Mutating a nanobody against a bHLH30-like transcription factor

The target was a bHLH30-like transcription factor from the plant subfamily Chenopodioideae, possibly only part of the full protein. The site was mostly helical, with contributions from nearby loops.

Target sequence: MPKNMELCWKSLGQVRESPISESKKGEIIKTPERFGKKDSSERKNSAALRNHCEAERRRRERINGHFSTLRDFLPCTDKMDKATLLAKVITQVRVLKKQAIEASKGLLVPTDADEVTVEPYNDDDIADDSLAFRVSICCHYRPEVIPDIRQTINDLKLNINKADISTLEGRVKNVLIVTGYKEDIGGDDKIERFSKCIHGALCSVLDKISASEESLATTMFPNKRRKVSCFESSTSTPSL

Starting nanobody (VHH), 112 residues: EVQLVESGGGLVQAGGSLRLSCVASGIDVLDSVLAWYRQPPGNERDWVATIVRSTINPADSVKGRFTVSRDNAKNTLYLQMNSLEPEDTATYYCWDVHGDIWGQGTLVTVSS

Folding the sequences together gives this model.
Amino acid sequence: MPKNMELCWKSLGQVRESPISESKKGEIIKTPERFGKKDSSERKNSAALRNHCEAERRRRERINGHFSTLRDFLPCTDKMDKATLLAKVITQVRVLKKQAIEASKGLLVPTDADEVTVEPYNDDDIADDSLAFRVSICCHYRPEVIPDIRQTINDLKLNINKADISTLEGRVKNVLIVTGYKEDIGGDDKIERFSKCIHGALCSVLDKISASEESLATTMFPNKRRKVSCFESSTSTPSL
Amino acid sequence: EVQLVESGGGLVQAGGSLRLSCVASGIDVLDSVLAWYRQPPGNERDWVATIVRSTINPADSVKGRFTVSRDNAKNTLYLQMNSLEPEDTATYYCWDVHGDIWGQGTLVTVSS
Repeated sequence: MPKNMELCWKSLGQVRESPISESKKGEIIKTPERFGKKDSSERKNSAALRNHCEAERRRRERINGHFSTLRDFLPCTDKMDKATLLAKVITQVRVLKKQAIEASKGLLVPTDADEVTVEPYNDDDIADDSLAFRVSICCHYRPEVIPDIRQTINDLKLNINKADISTLEGRVKNVLIVTGYKEDIGGDDKIERFSKCIHGALCSVLDKISASEESLATTMFPNKRRKVSCFESSTSTPSL
Repeated sequence: EVQLVESGGGLVQAGGSLRLSCVASGIDVLDSVLAWYRQPPGNERDWVATIVRSTINPADSVKGRFTVSRDNAKNTLYLQMNSLEPEDTATYYCWDVHGDIWGQGTLVTVSS
């Protein structure tokens, strides 16, 4: 319990005029003169105590509101004390994490790290006269992400042959097979150089999205901007 | 027949600026995927920037210092290089990506 909470409670219980508001309960007994008879020092002390008690009451109401929300998520918990409720919430979170891992097997799952990879793609289903690349892009989701990626691929004169797109918790991962026409078979050097051009163009898309994400993170989650600092570089696992 | 001709290279002191030109014939610079590459002495060619329509995608090592522009009437691509560092010393090439055509290159030397 915060010290302010304890102070407020003790002051209320120890007010010799505890039924101060004898007057409240007794709205029936309205004696205006008694209302104004406290001397100046006692009125100041009483006002300060009321302010502390009111602040602690609002704080408790917020906390109890959070517990009420948790009870709504977990039916049949309306009679649980707070400690038991929290233990049950923790258990449910562990179960859900395990279920999410099992459901994610064999799926393309976005990570918290922004990335762009481009590698040559060689498979039997690619025509001999085609250049093919496997492109992987993971970033924060914005409505313009997929259109911007498509426009970038089109501007590079490449076609999207296959696309696997997944989202999770505000992140998006795109894995694309893109193809282009092979006019001159210049060997592996051309493929590597073209890969760098593709990679650079897609990194520009990520730069645009990261600028928007930082703006949103600053307004909605101020501590997330601090999290980008070197604070988590010690020995801790980097987490977003 | 596609040809690319680079010019504008030379010797410049660190912190200085140069503007390179790449004159194209046989293709339209507005409608082509073009790139600037550079080859430092004794090293492989390294990507500098890709130009597609009005979008310029510079490499991280030159972002903010190099810019690309074009003059459609002259069918010419430009590379404006500012805040040059000795590490920018290289032969600079423009490359038609899909046609796999290179210019002859223009040498840029940045002295300390």

Numbering runs sequentially along each chain and follows no antibody scheme. All structures and binding outcomes here were predicted computationally, not measured.

The site comprised the target's helical stretches Gln151 to Leu156 and Lys190 to Asp207, along with loop residues such as Lys157. The starting nanobody met it with all three CDRs and several framework residues. Each candidate was built on, and compared with, the working design, meaning the best one up to that point.

1. H98R, in CDR3, sharply decreased predicted affinity. The binder's His98 had hydrogen-bonded to the backbone of the target's Leu156, packed against Lys157 and Phe194, and used its own backbone to bond to Lys190. With arginine, no reliable binding pose emerged. A long, positive side chain was probably a poor match for a spot flanked by target lysines. His98 stayed.

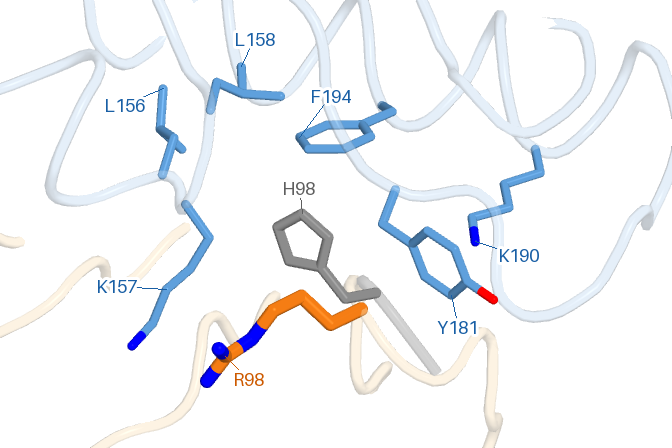
H98R overlaid on the earlier pose near Leu156, Lys157, Lys190 and Phe194, with the old side chain gray, the new one orange and target residues blue. The close-ups each come from a single predicted structure, whose polar contacts are dashed; the text follows the consensus of the predictions, so the two can differ.

2. Pairing V97F with D100G in CDR3 lowered predicted affinity. Val97 had touched the target's Phe194, and phenylalanine also reached Leu156, Cys197 and Ile198. Gly100, however, gave up aspartate's salt bridge to Arg193 and its packing on Lys190, only grazing Phe194. The binder's Trp95 gained Cys197, but both it and His98 lost hold of Lys190, and His98 also left Phe194. These losses may have outweighed the added hydrophobic contact. Neither mutation was kept.

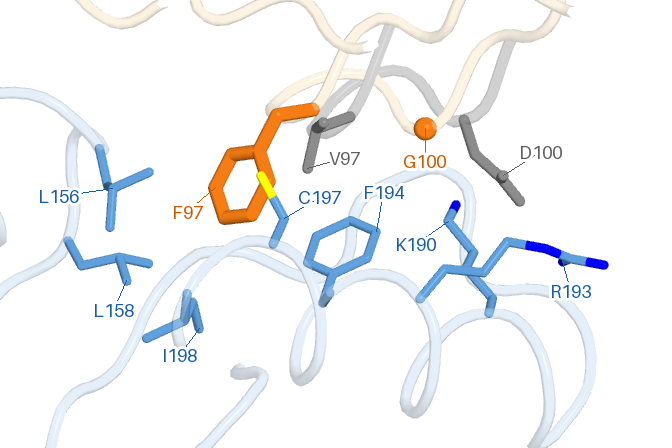
V97F and D100G beside the target's Leu156, Lys190, Arg193, Phe194, Cys197 and Ile198.

3. With S54E and I56L in CDR2, predicted affinity increased. Position 54 had no consistent target contact before or after, and Leu56 merely brushed the target's Ser204, where isoleucine had made no lasting contact. The binder's Arg53 also came near the like-charged Lys157. The contacts did not explain the gain. This candidate became the working design.

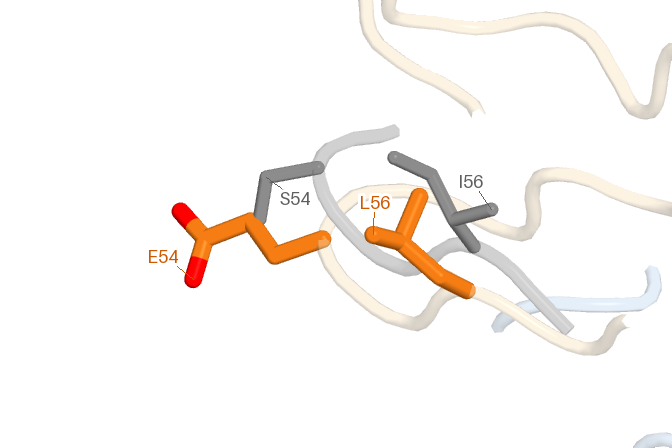
S54E and I56L, with no target residue near enough to be drawn.

4. N57F in CDR2 and V97Q in CDR3 together brought a steep decrease in predicted affinity. Asn57 had packed on the target's Gly200 and Ala201 and hydrogen-bonded to Ser204, while Val97 had lain against Phe194. The candidate could not be placed on the target with confidence. Putting polar glutamine against an aromatic ring could have been costly, as could the added bulk at 57, but the two effects were not separable. The pair was dropped.

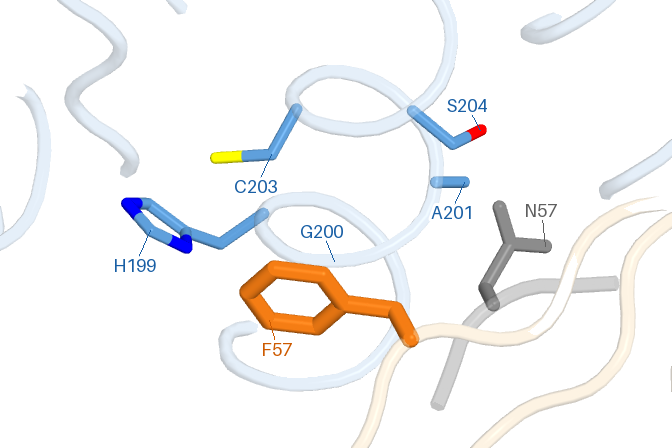
N57F near the target's Gly200, Ala201 and Ser204.

5. N57Y in CDR2 with W95Y in CDR3 left predicted affinity about unchanged. Tyr57 lost asparagine's hydrogen bond but packed on the target's Thr152, Ala201 and Ser204, so an aromatic ring could be accommodated there. Tyr95 kept tryptophan's packing on Arg193 and added a hydrogen bond to it, while losing Lys190. Elsewhere, the binder's Val97 reached Cys197 and its Arg53 stopped packing on Asp155. Gains and losses may have cancelled, and the working design stood.

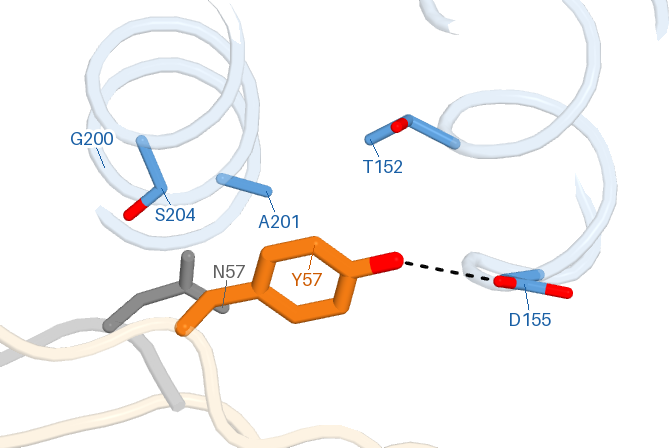
N57Y among the target's Thr152, Gly200, Ala201 and Ser204.

6. Predicted affinity fell heavily with D100T in CDR3. Asp100 had packed on the target's Lys190 and formed a salt bridge with Arg193, and the threonine version yielded no trustworthy pose. Taken with the earlier glycine result, this suggested that the basic patch favored a negative charge opposite it. Aspartate was retained.

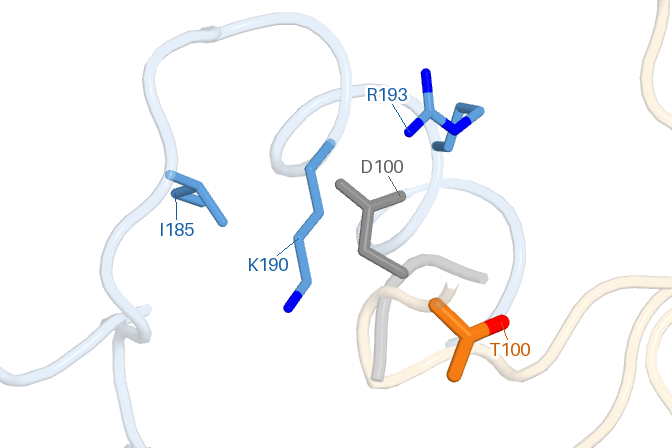
D100T superimposed on the earlier pose, near the target's Ile185, Lys190 and Arg193.

7. The CDR2 pair R53H and L56T decreased predicted affinity. Arg53 had packed against and formed a salt bridge with the target's Asp155, despite sitting near Lys157, whereas His53 made no persistent contact. Thr56 skimmed Ser204 much as leucine had. Losing the interaction with Asp155 was the likelier cause, though neither mutation was tested alone. Both were discarded.

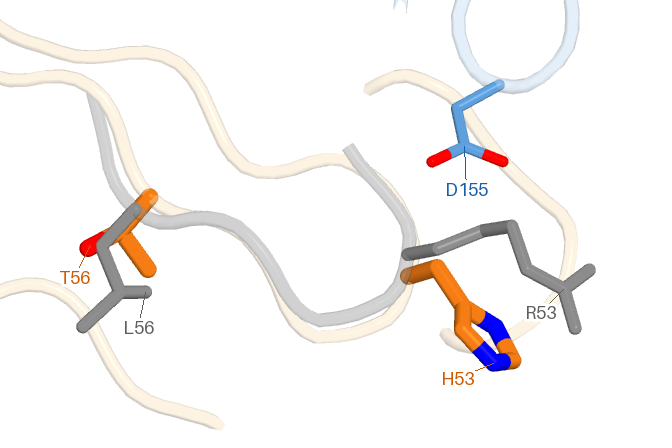
R53H and L56T, shown with the target's Asp155.

8. V52T and E54H, both in CDR2, raised predicted affinity. Thr52 preserved valine's packing on the target's Asp155 and Leu156. Glu54 had made no stable contact, but His54 packed on Gln151 and Asp155 and hydrogen-bonded to Asp155 through both side chain and backbone. Histidine can donate a hydrogen bond to a carboxylate, which glutamate would tend to repel. Nearby, the binder's Thr50 and Asn57 gained hydrogen bonds to the backbones of Cys197 and Gly200, respectively, and Thr55 settled on Ala201. Arg53 left both Asp155 and Lys157, so its salt bridge appeared replaceable. The pair was carried forward, with the credit shared.

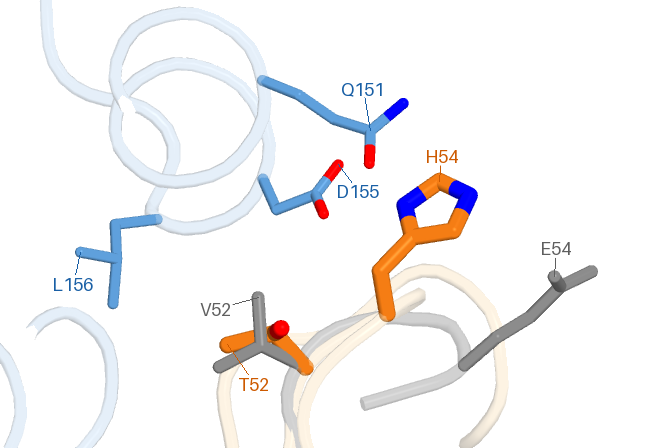
V52T and E54H facing the target's Gln151, Asp155 and Leu156.

9. Combining V33I in CDR1 with T50R in CDR2 caused a large decrease in predicted affinity. Val33 had rested on the target's Leu156, and Thr50 had packed on Cys197 and bonded to its backbone. No convincing pose was found. Arginine was plausibly too large for threonine's place against the helix, although isoleucine may have added crowding. The working design was unchanged.

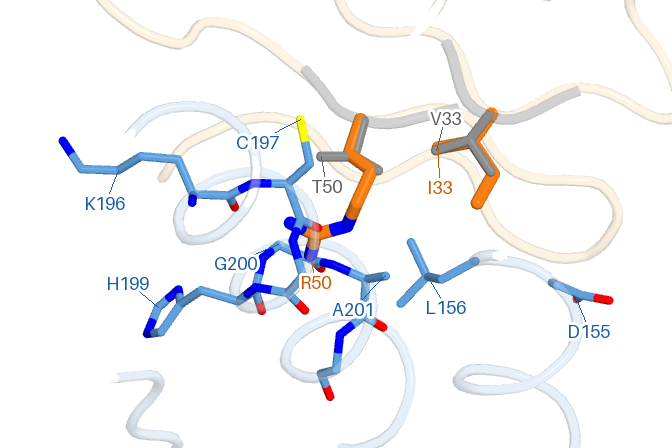
T50R and V33I laid onto the earlier pose, near the target's Leu156, Cys197, Gly200 and Ala201.

10. T50A, in CDR2, greatly decreased predicted affinity. Alanine still touched the target's Cys197 but had no hydroxyl to bond to its backbone. The binder's Thr55 also came off Ala201, and Asn57 traded its bond to the Gly200 backbone for one to Ser204, with packing on Gly200 and Ala201. Threonine's compact shape and hydroxyl therefore seemed to help seat the whole loop, and it stayed.

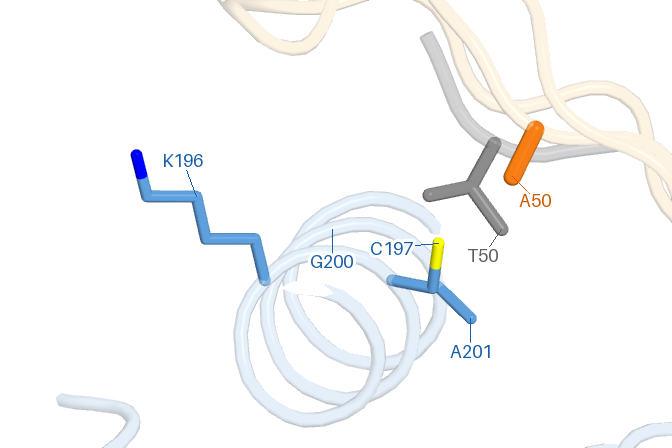
T50A next to the target's Lys196, Cys197, Gly200 and Ala201.

11. For T55I in CDR2 together with H98F in CDR3, predicted affinity dropped steeply. Ile55 packed on the target's Ala201 as threonine had. Phe98 contacted Leu156, Lys157, Asp184 and Phe194 and made a backbone hydrogen bond to Lys190, but it could not reproduce histidine's bond to the Leu156 backbone. The pose shifted, with the binder's Thr52 bonding to Asp155 and Asp100 packing on Lys190. As with arginine, displacing His98 may have been the problem, though Ile55 could have contributed. Neither was adopted.

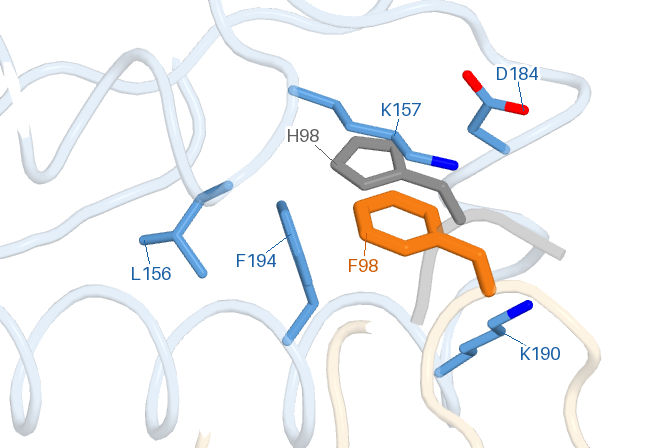
H98F amid the target's Leu156, Lys157, Asp184, Lys190 and Phe194.

12. N57A, in CDR2, increased predicted affinity. Asn57 had hydrogen-bonded to the backbone of the target's Gly200 and packed on Ser204, whereas alanine only lightly touched Gly200, Ala201 and Ser204. In CDR3, Asp100 picked up packing on Lys190. The local contacts did not readily account for the improvement, but a small side chain may have let the binder settle more comfortably against the helix. This became the working design.

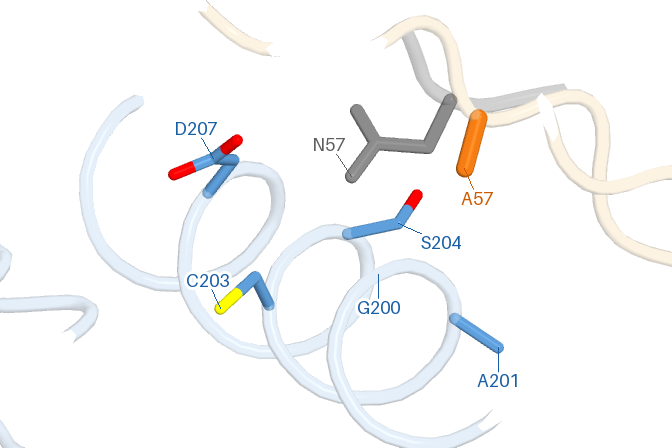
N57A opposite the target's Gly200, Ala201 and Ser204.

13. A large decrease in predicted affinity followed V33D in CDR1 with H54N in CDR2. Asp33 still touched the target's Leu156, but it put a charge where valine had offered a hydrophobic surface. Asn54 kept packing and a hydrogen bond with Asp155, yet lacked histidine's backbone bond and its contact with Gln151. The binder's Thr52 lost Asp155 too. Either mutation could have been responsible, and both were set aside.

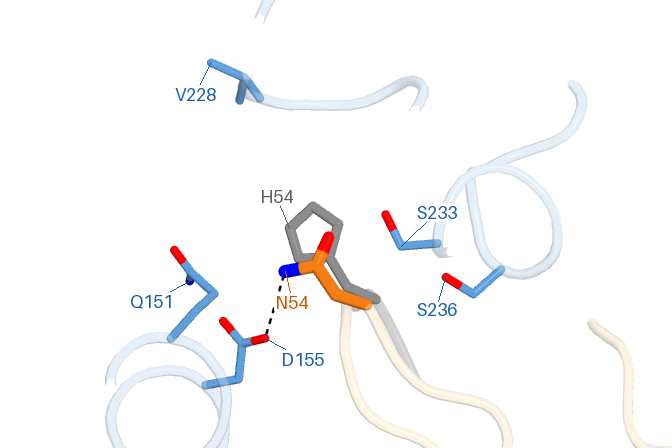
H54N near the target's Gln151 and Asp155, with the earlier binder laid onto the new pose.

14. T52H and T55K in CDR2 cut predicted affinity severely. Thr52 had packed on the target's Asp155 and Leu156, and Thr55 on Ala201. With the larger residues, the pose was too uncertain to assign contacts. There may have been too little room for one or both, and the threonines remained.

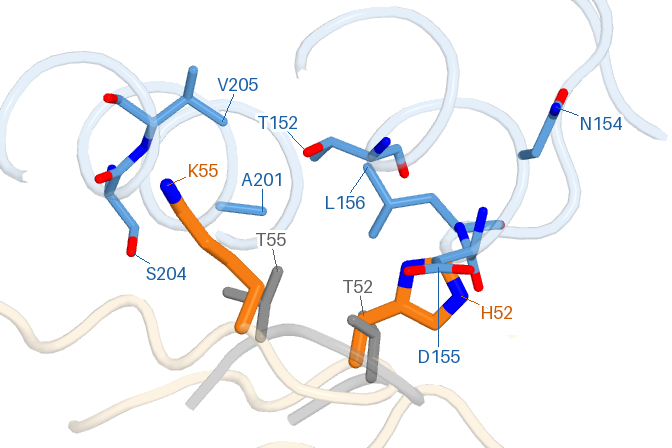
T52H and T55K overlaid on the earlier pose, near the target's Asp155, Leu156, Ala201 and Ser204.

15. D100E, in CDR3, made essentially no difference to predicted affinity. Aspartate had packed on the target's Lys190, and the longer glutamate did the same while adding a salt bridge to it. Set beside the glycine and threonine results, this suggested that charge mattered more than reach. Asp100 was kept.

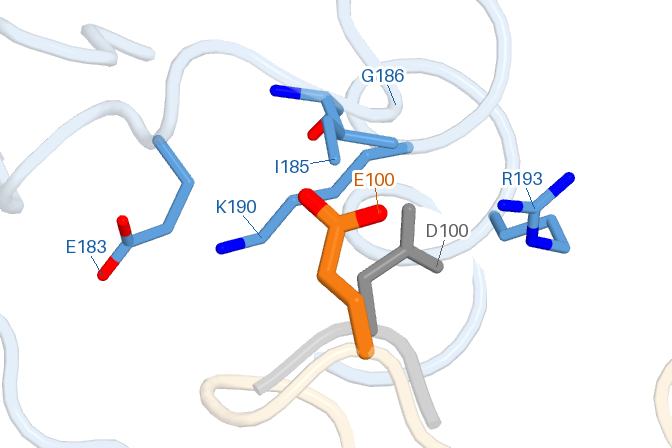
D100E beside the target's Glu183, Lys190 and Arg193.

The best design overall was candidate 12, which differed from the start by V52T, S54H, I56L and N57A, all in CDR2. Its predicted affinity was far higher than the starting nanobody's, and its interface was modelled with confidence.

Final sequence: EVQLVESGGGLVQAGGSLRLSCVASGIDVLDSVLAWYRQPPGNERDWVATITRHTLAPADSVKGRFTVSRDNAKNTLYLQMNSLEPEDTATYYCWDVHGDIWGQGTLVTVSS

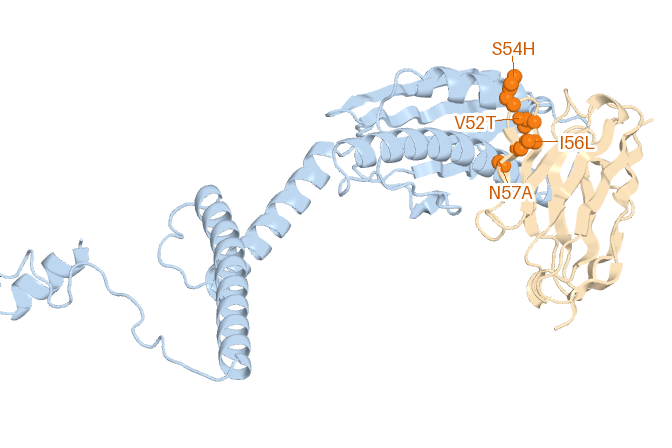
The final complex, with the target pale blue, the binder pale orange and the side chains that differ from the start as orange spheres.

The predictions favored a compact CDR2 with well-placed hydrogen-bonding groups: threonine at 50 for the target's Cys197 backbone, histidine at 54 for Gln151 and Asp155, and alanine over asparagine at 57. Small residues at 52 and 55 suited Leu156 and Ala201, respectively. In CDR3, they favored histidine at 98 for the Leu156 backbone and an acidic residue at 100, facing Lys190 and Arg193.

Around these, the binder's Val33 and Val97 supplied hydrophobic contact with Leu156 and Phe194. Its Tyr37, Trp95 and Trp102 gathered around Arg193, and Trp47 lay on Lys196 and Gly200. Asp31 and Lys63 formed salt bridges with the target's Lys157 and Asp207, though these and the other framework contacts were never tested by mutation.

The clearest things to avoid, by these predictions, were arginine at 98, loss of the hydroxyl at 50 and loss of the charge at 100. Bulky residues at 50, 52 or 55 and polar ones at 33 or 97 also looked unfavorable, but that evidence came only from paired mutations.